The target is a bacterial PIN domain-containing protein.

Target sequence: MAASLLLDAHALLWWLVEPEKLSGIAQKAIGDPAAAIFVSAASGWEIATKARLGQLPGAEGLLLNLPSLLQQQGFQPLAVQLHHGVRAGAYPQAHRDPFDRLLAAQAELEGLQLVSIDPALATFPCRLLW

Starting minibinder sequence: SQEERDRALYDRYSREIDITRQALWNSKQAGDDEGIEKYRAIHRELLVLNAQVWKRMQEAAAAQ

Predicted structure:
Amino acid sequence: MAASLLLDAHALLWWLVEPEKLSGIAQKAIGDPAAAIFVSAASGWEIATKARLGQLPGAEGLLLNLPSLLQQQGFQPLAVQLHHGVRAGAYPQAHRDPFDRLLAAQAELEGLQLVSIDPALATFPCRLLW
Amino acid sequence: SQEERDRALYDRYSREIDITRQALWNSKQAGDDEGIEKYRAIHRELLVLNAQVWKRMQEAAAAQ
Repeated sequence: MAASLLLDAHALLWWLVEPEKLSGIAQKAIGDPAAAIFVSAASGWEIATKARLGQLPGAEGLLLNLPSLLQQQGFQPLAVQLHHGVRAGAYPQAHRDPFDRLLAAQAELEGLQLVSIDPALATFPCRLLW
Repeated sequence: SQEERDRALYDRYSREIDITRQALWNSKQAGDDEGIEKYRAIHRELLVLNAQVWKRMQEAAAAQ
């Protein structure tokens, strides 16, 4: 079966700007033409926020066209639905980052493998790839 | 036609992007900081060029 992957914000940004920072496993998985690659609307908010705060120097032009760039890469946008938010809020883990909790919930509920370097996400009931 | 040329450019740039990503990975594994800097710049430029071609292709499809 072809992989269905959900990228966290760092994995997406590295793929676009600094792909050498991805693990070899992540690079192969994202670059596999058979893979279905998803990007959450939550990651769009996270990335746009970092850009507005000056935390992504040199990437501002890419963000102006992020939806078009995702289409060009063949990546699918993933909307955040109410049940994703409810699940993310309900996790008992102490992890407080709302973007991470939403991504874990979307990965769990949509049956996607979450691409992330952060080992703390392994405590959530989602499959992690790195 | 222009549409055929743009499709060929898109495919070529996509292949060059893949090759550049591999060169970046190899440079990182070798500790080659100059190679990393060089191939990051090439990768970014290819992404911009390919996005421009892709945008033309979408505009042409919408005009038909």

All structures and changes in binding described here were computed, not measured.

## Variant 1: positions 10, 24 and 50

With Tyr10 to Ala, Leu24 to Ile and Asn50 to Leu in the binder, predicted binding went down. Neither this variant nor the starting design could be placed reliably on the target, so there were no contacts to explain the drop. The starting design remained the parent sequence, meaning the best so far and the basis for the next variant.

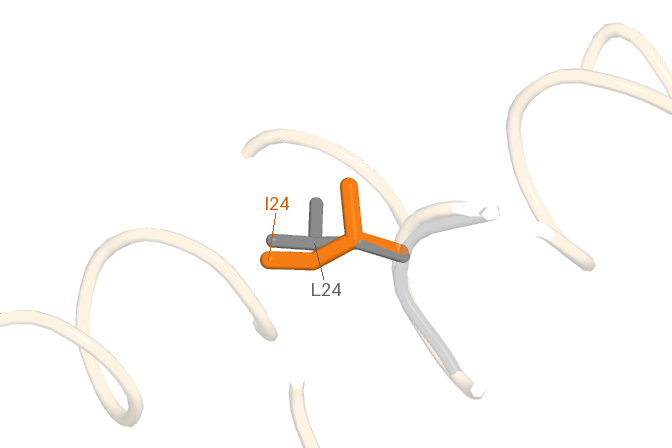
Binder Leu24 to Ile, with the old side chain gray and the new one orange; target residues, blue in close-ups, are too distant to appear here. The close-ups each come from a single predicted structure, whose polar contacts are dashed; only those that persist from model to model count as bonds in the text.

## Variant 2: positions 21, 24 and 36

The binder with Arg21 to Ile, Leu24 to Lys and Ile36 to Val was a weaker predicted hit than the parent sequence. Moving a positive charge along the first helix and trimming a side chain on the second produced no dependable binding mode.

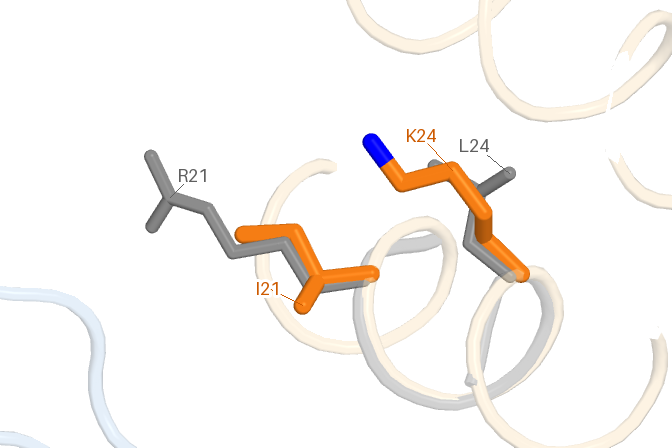
Binder Arg21 to Ile and Leu24 to Lys, with no target residue near enough to draw.

## Variant 3: positions 21, 40 and 47

Arg21 to Lys, Arg40 to Glu and Leu47 to Lys were compared with the parent sequence, and the predicted advantage went to the parent. The set reversed one charge and put another in place of a hydrophobic side chain, but the binder's placement remained too uncertain to interpret.

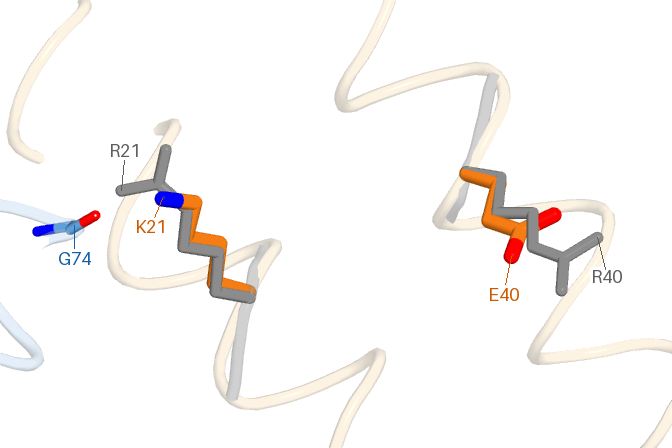
Binder Arg21 to Lys and Arg40 to Glu, shown with target Gly74.

## Variant 4: positions 21, 25 and 43

Bearing Arg21 to Trp, Trp25 to Ser and His43 to Met, the binder was predicted to bind less strongly. In effect, a tryptophan moved one turn along the first helix. Again no trustworthy complex emerged, and the substitutions were dropped.

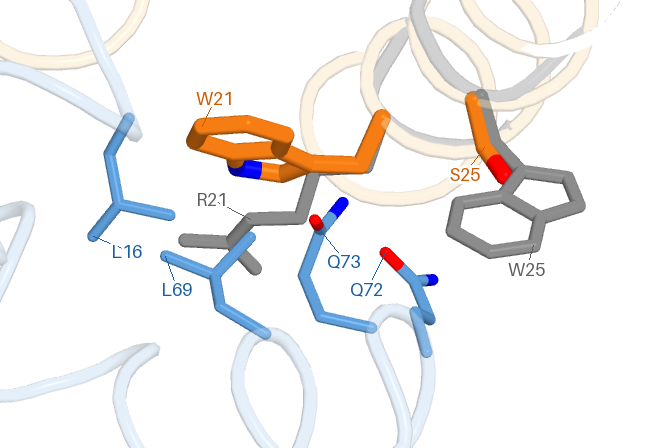
Binder Arg21 to Trp and Trp25 to Ser, with target Leu16, Leu69, Gln72 and Gln73.

## Variant 5: positions 25, 44 and 48

With Trp25 to Tyr, Arg44 to Ile and Val48 to Gly, predicted binding rose sharply, and the model now showed a well-defined complex. On the binder's second helix, Ile44 nestled against target Ala59 and Leu62, while Gly48 grazed target Gly61, Leu62 and Asn65. Tyr25, on the first helix, made no consistent contact.

Isoleucine probably suited this nonpolar patch better than arginine, whose charge is costly to bury, and removing the valine side chain may have let the helix approach more closely. The individual contributions could not be separated. All three substitutions were carried into the new parent sequence.

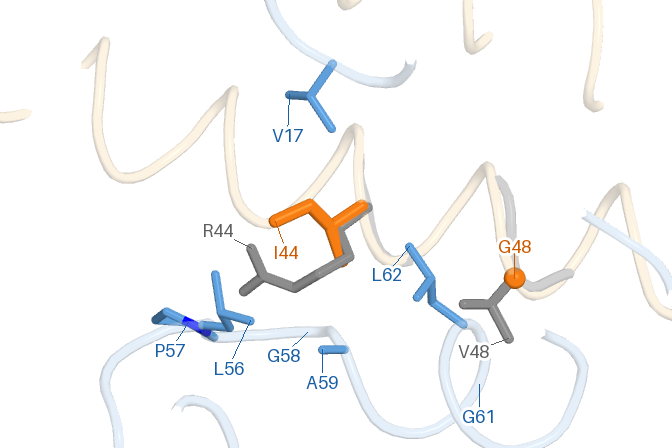
Binder Arg44 to Ile and Val48 to Gly, with target residues including Val17, Ala59, Gly61 and Leu62.

## Variant 6: positions 28, 47 and 51

The binder with Lys28 to Ser, Leu47 to Ile and Ala51 to Leu was a weaker predicted hit than the parent sequence. Lys28 had formed salt bridges with target Glu18 and Glu20, which a short, neutral serine could not replace. Leu47 had rested against target Leu16 and Leu62, whereas isoleucine, branching nearer the backbone, only skimmed them.

Leu51 reached target Asn65 and Ser68 as well as Leu69, but binder Ile44 lost target Leu62, and binder Asn50 lost its hydrogen bond to target Gln72. The losses apparently outweighed the additions.

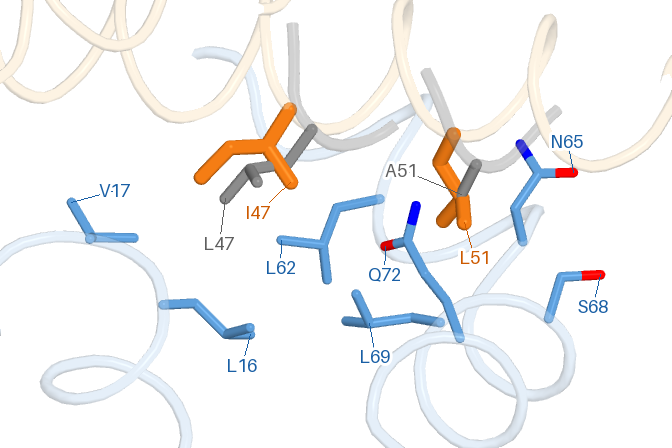
Binder Ala51 to Leu and Leu47 to Ile, with target Leu16, Leu62, Asn65, Ser68 and Leu69.

## Variant 7: positions 45, 52 and 54

Setting Glu45 to His, Gln52 to Ser and Trp54 to Ser against the parent sequence gave the parent the predicted advantage. Trp54 had spread across target Ser68, Gln71 and Gln72, and serine kept only Gln72. Shortening binder Gln52 loosened its contact with target Asn65, while position 45 stayed peripheral. Lost surface coverage was a likely cause, along with lost hydrogen bonds from binder His43 and Asn50.

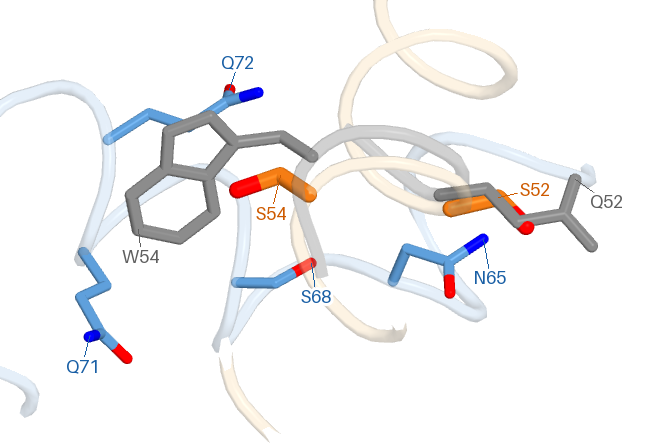
Binder Trp54 to Ser and Gln52 to Ser, with target Asn65, Ser68, Gln71 and Gln72.

## Variant 8: positions 40, 48 and 52

Bearing Arg40 to Tyr, Gly48 to Phe and Gln52 to Ile, the binder was expected to bind far less strongly, and it no longer docked reliably. Tyrosine could not reproduce the salt bridge from binder Arg40 to target Glu18. Phenylalanine may also have been too bulky where glycine had faced the target helix.

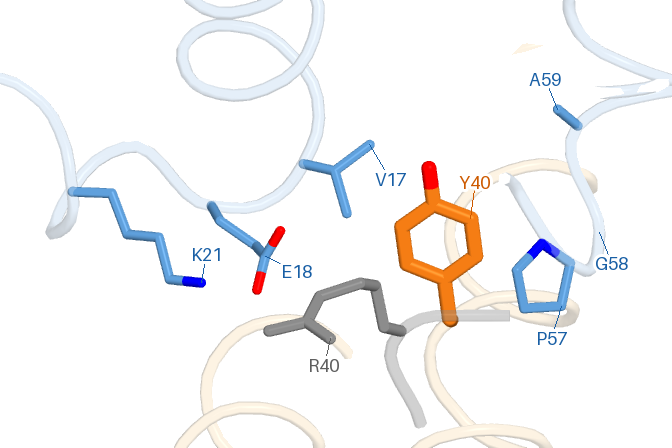
Binder Arg40 to Tyr, with target Val17, Glu18, Lys21 and loop residues Pro57 and Gly58.

## Variant 9: positions 28, 41 and 47

With Lys28 to Arg, Ala41 to Gly and Leu47 to Lys, predicted binding fell steeply, leaving no clear binding mode. Lysine brought a charge to the site beside target Leu16 and Leu62, a plausible source of trouble. Glycine also removed the methyl group that had met target Pro57, and may have made the helix less stable.

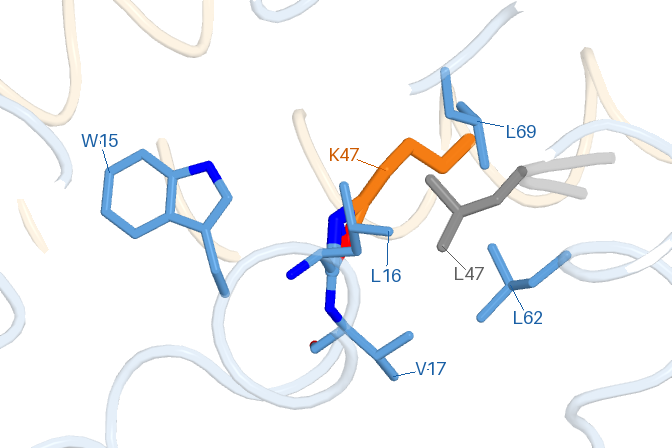
Binder Leu47 to Lys, with target Trp15, Leu16, Val17, Leu62 and Leu69.

## Variant 10: positions 16, 18 and 44

The binder with Glu16 to Asp, Asp18 to Glu and Ile44 to Arg was a much weaker predicted hit, with no settled position on the target. Binder residues 16 and 18 had made no lasting contacts and kept their charge. Suspicion therefore fell on arginine returning to the nonpolar patch at target Ala59 and Leu62.

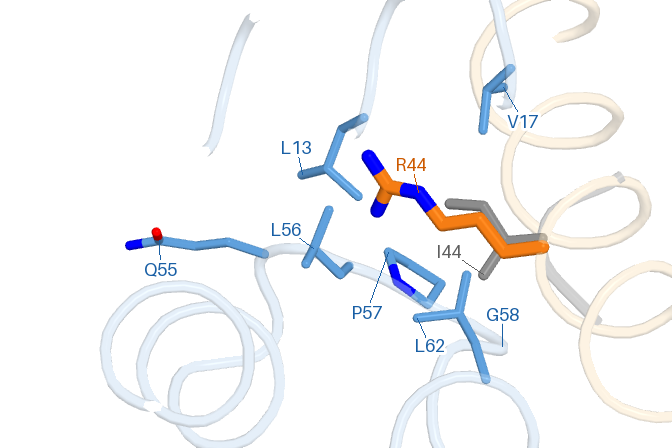
Binder Ile44 to Arg, with target residues including Leu13, Val17, Leu56 and Leu62.

## Variant 11: positions 28, 41 and 47

When Lys28 to Arg, Ala41 to Ser and Leu47 to Met were compared with the parent sequence, the prediction favored the parent. Arg28 kept both salt bridges but lay near the positive charge of target Lys21, and Ser41 still met target Pro57. Met47 kept target Leu16 but traded Leu62 for Leu69, while binder His43 lost its hydrogen bond to the backbone of target Val17.

Because the complex held together here, Arg28 alone was unlikely to explain the collapse in variant 9.

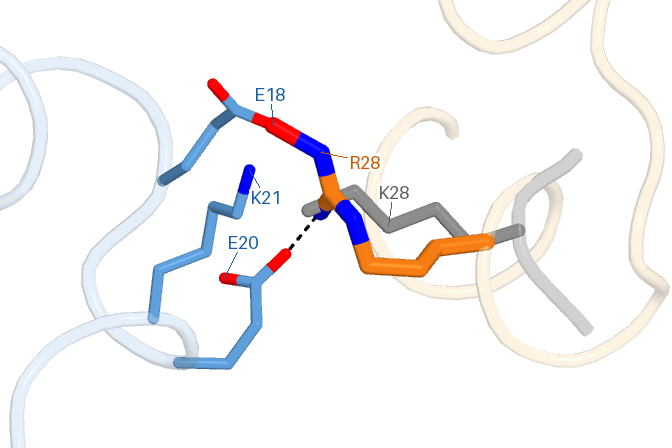
Binder Lys28 to Arg, with target Glu18, Glu20 and Lys21.

## Variant 12: positions 14, 17 and 29

Bearing Ser14 to Thr, Ile17 to Leu and Gln29 to Lys, the binder was predicted to bind more strongly. None of these first-helix positions consistently touched the target before or after, so direct contacts did not explain the gain.

Elsewhere, binder Arg21 gained contact with target Pro19, and binder His43 lost its hydrogen bond to the target Val17 backbone. A small shift in how the helix sat was one possible reason. All three substitutions joined the parent sequence.

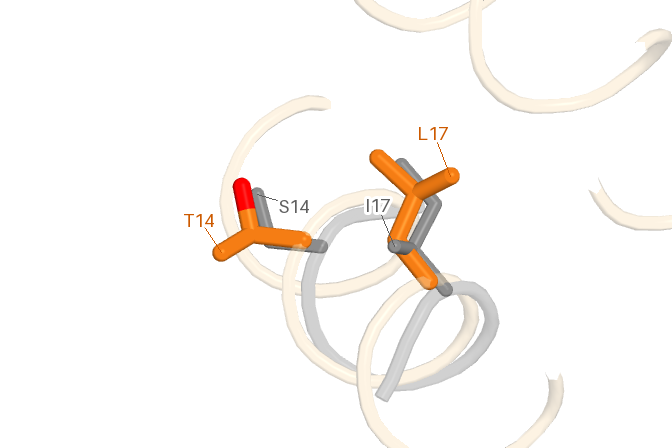
Binder Ser14 to Thr and Ile17 to Leu, with no target residue within drawing distance.

## Variant 13: positions 21, 40 and 50

With Arg21 to Phe, Arg40 to Ala and Asn50 to Thr, predicted binding dropped a long way, and the docking became uncertain. The original side chains had supplied, respectively, a hydrogen bond to the target Leu16 backbone, a salt bridge to target Glu18 and a hydrogen bond to target Gln72. Together, these polar links probably helped orient the binder.

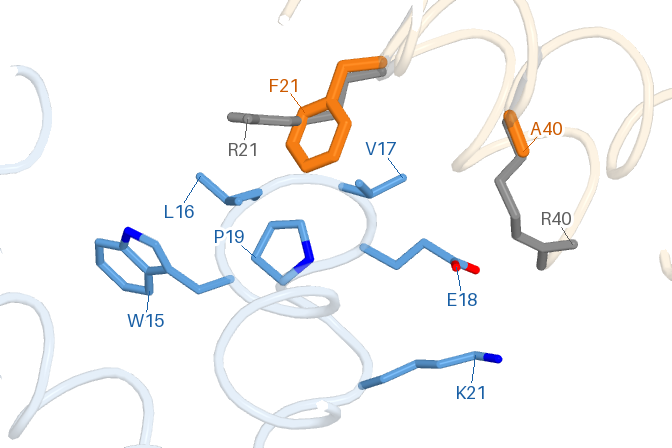
Binder Arg21 to Phe and Arg40 to Ala, with target Leu16, Glu18, Pro19 and Lys21.

## Variant 14: positions 28, 51 and 55

The binder with Lys28 to Thr, Ala51 to Gln and Lys55 to Arg was a far weaker predicted hit and gave no credible complex. Threonine lacked the charge to pair with target Glu18 and Glu20, and glutamine may have crowded the spot where alanine met target Leu69. Position 55, previously against target Ser68, kept its charge, though its share of the loss was unknown.

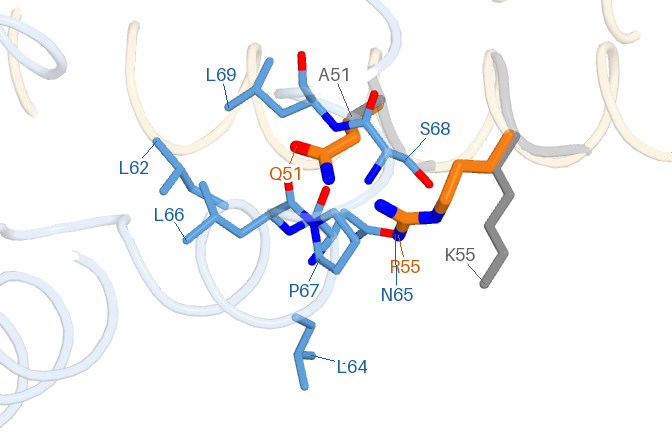
Binder Ala51 to Gln and Lys55 to Arg, with target residues including Asn65, Ser68 and Leu69.

## Variant 15: positions 40, 44 and 47

Weighing Arg40 to Lys, Ile44 to Leu and Leu47 to Phe against the parent sequence gave the parent a large predicted advantage. Each substitution preserved charge or hydrophobicity, yet the binder could no longer be placed with confidence. Binder Ile44 and Leu47 had both leaned on target Leu62, so their exact shapes may have mattered, as may arginine's geometry at target Glu18.

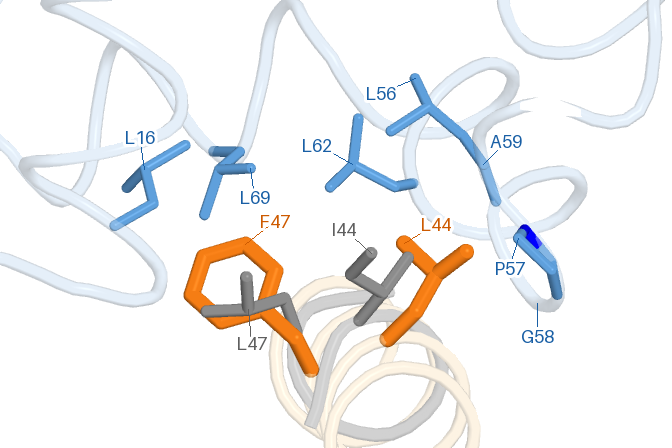
Binder Leu47 to Phe and Ile44 to Leu, with target Leu16, Gly58, Ala59, Leu62 and Leu69.

## Variant 16: positions 10, 41 and 51

Bearing Tyr10 to Trp, Ala41 to Phe and Ala51 to Leu, the binder was modelled as binding much less strongly. Position 10 still only brushed target Gln72. Phe41 reached target Gly58 as well as Pro57, and Leu51 added target Asn65 and Gln72 to Leu69.

Between them, however, binder Ile44 lost target Leu62, and binder Leu47 lost both target Leu16 and Leu62. The larger flanking residues seemed to prop the hydrophobic center open, echoing variant 6.

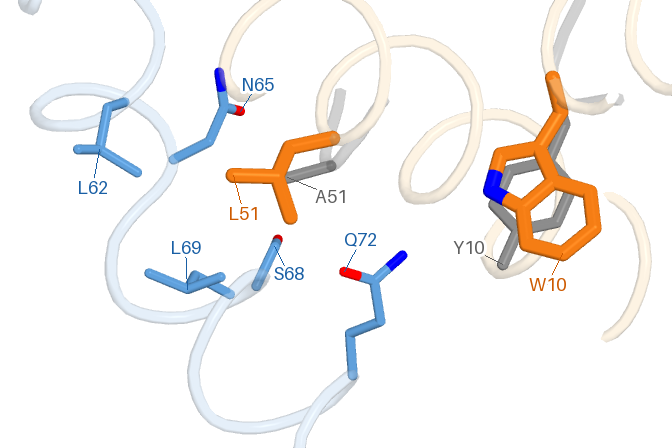
Binder Ala51 to Leu and Tyr10 to Trp, with target Leu62, Asn65, Ser68, Leu69 and Gln72.

## Variant 17: positions 37, 42 and 44

With Glu37 to Arg, Ile42 to Lys and Ile44 to Arg, predicted binding fell sharply, and no reliable arrangement remained. Of the three original residues, only Ile44 had steadily engaged the target, at Gly58, Ala59 and Leu62. As in variant 10, Arg44 was the likeliest culprit, although it was not tested alone.

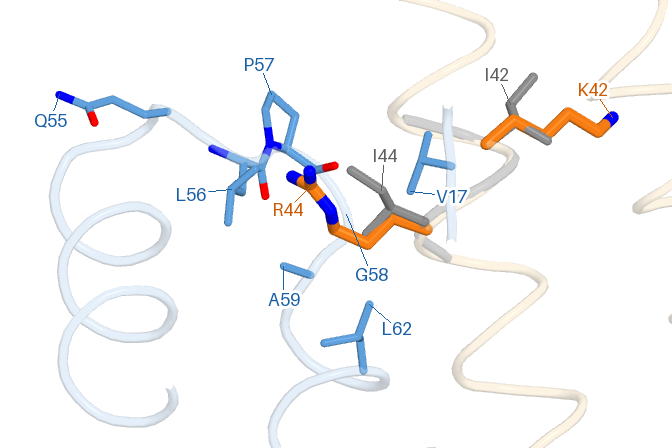
Binder Ile44 to Arg and Ile42 to Lys, with target Val17, Leu56, Gly58, Ala59 and Leu62.

## Variant 18: positions 27, 38 and 44

The binder with Ser27 to Ala, Lys38 to Phe and Ile44 to Tyr was a weaker predicted hit than the parent sequence. Positions 27 and 38 stayed out of regular contact, while Tyr44 kept isoleucine's partners and added target Val17 and Leu56. Binder Glu45 gained a backbone hydrogen bond with target Gly58.

Farther along the helix, binder Leu47 lost target Leu16 and binder Trp54 lost target Ser68. The ring apparently fitted at the expense of those contacts.

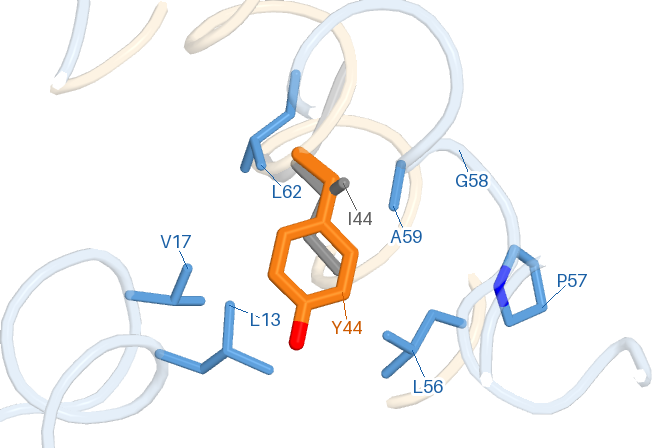
Binder Ile44 to Tyr, with target Val17, Leu56, Gly58, Ala59 and Leu62.

## The resulting design

The best design overall was variant 12, which combined Trp25 to Tyr, Arg44 to Ile and Val48 to Gly with Ser14 to Thr, Ile17 to Leu and Gln29 to Lys. It had a confidently modelled interface and far better predicted binding than the start.

Final sequence: SQEERDRALYDRYTRELDITRQALYNSKKAGDDEGIEKYRAIHIELLGLNAQVWKRMQEAAAAQ

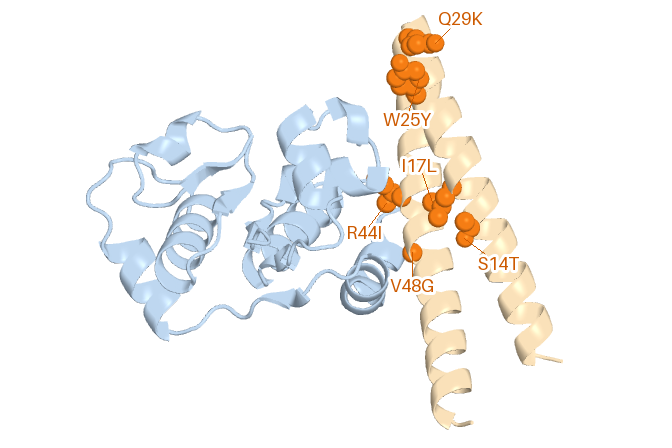
The whole final complex, with the target pale blue, the binder pale orange and side chains that differ from the start as orange spheres.

## What the target wanted from a binder

The predictions favored a snug aliphatic center on the binder's second helix: Ile44 against target Gly58, Ala59 and Leu62, and Leu47 against target Leu16 and Leu62. Small binder residues, Ala41, Gly48 and Ala51, surrounded it, and the broad ring of Trp54 covered target Ser68, Gln71 and Gln72.

At the rim, they favored positive charge from binder Lys28 and Arg40 facing the acidic patch of target Glu18 and Glu20. Hydrogen bonds ran from binder Arg21 and His43 to the target Leu16 backbone, and from binder Asn50 to target Gln72.

Since substitutions came in groups, each preference remained an inference. On that basis, the things to avoid were charge at binder positions 44 and 47, bulk at 41, 48 and 51, a small residue at 54, and loss of the salt bridges. Extra contacts did not improve predicted binding when they came with looser packing at the center.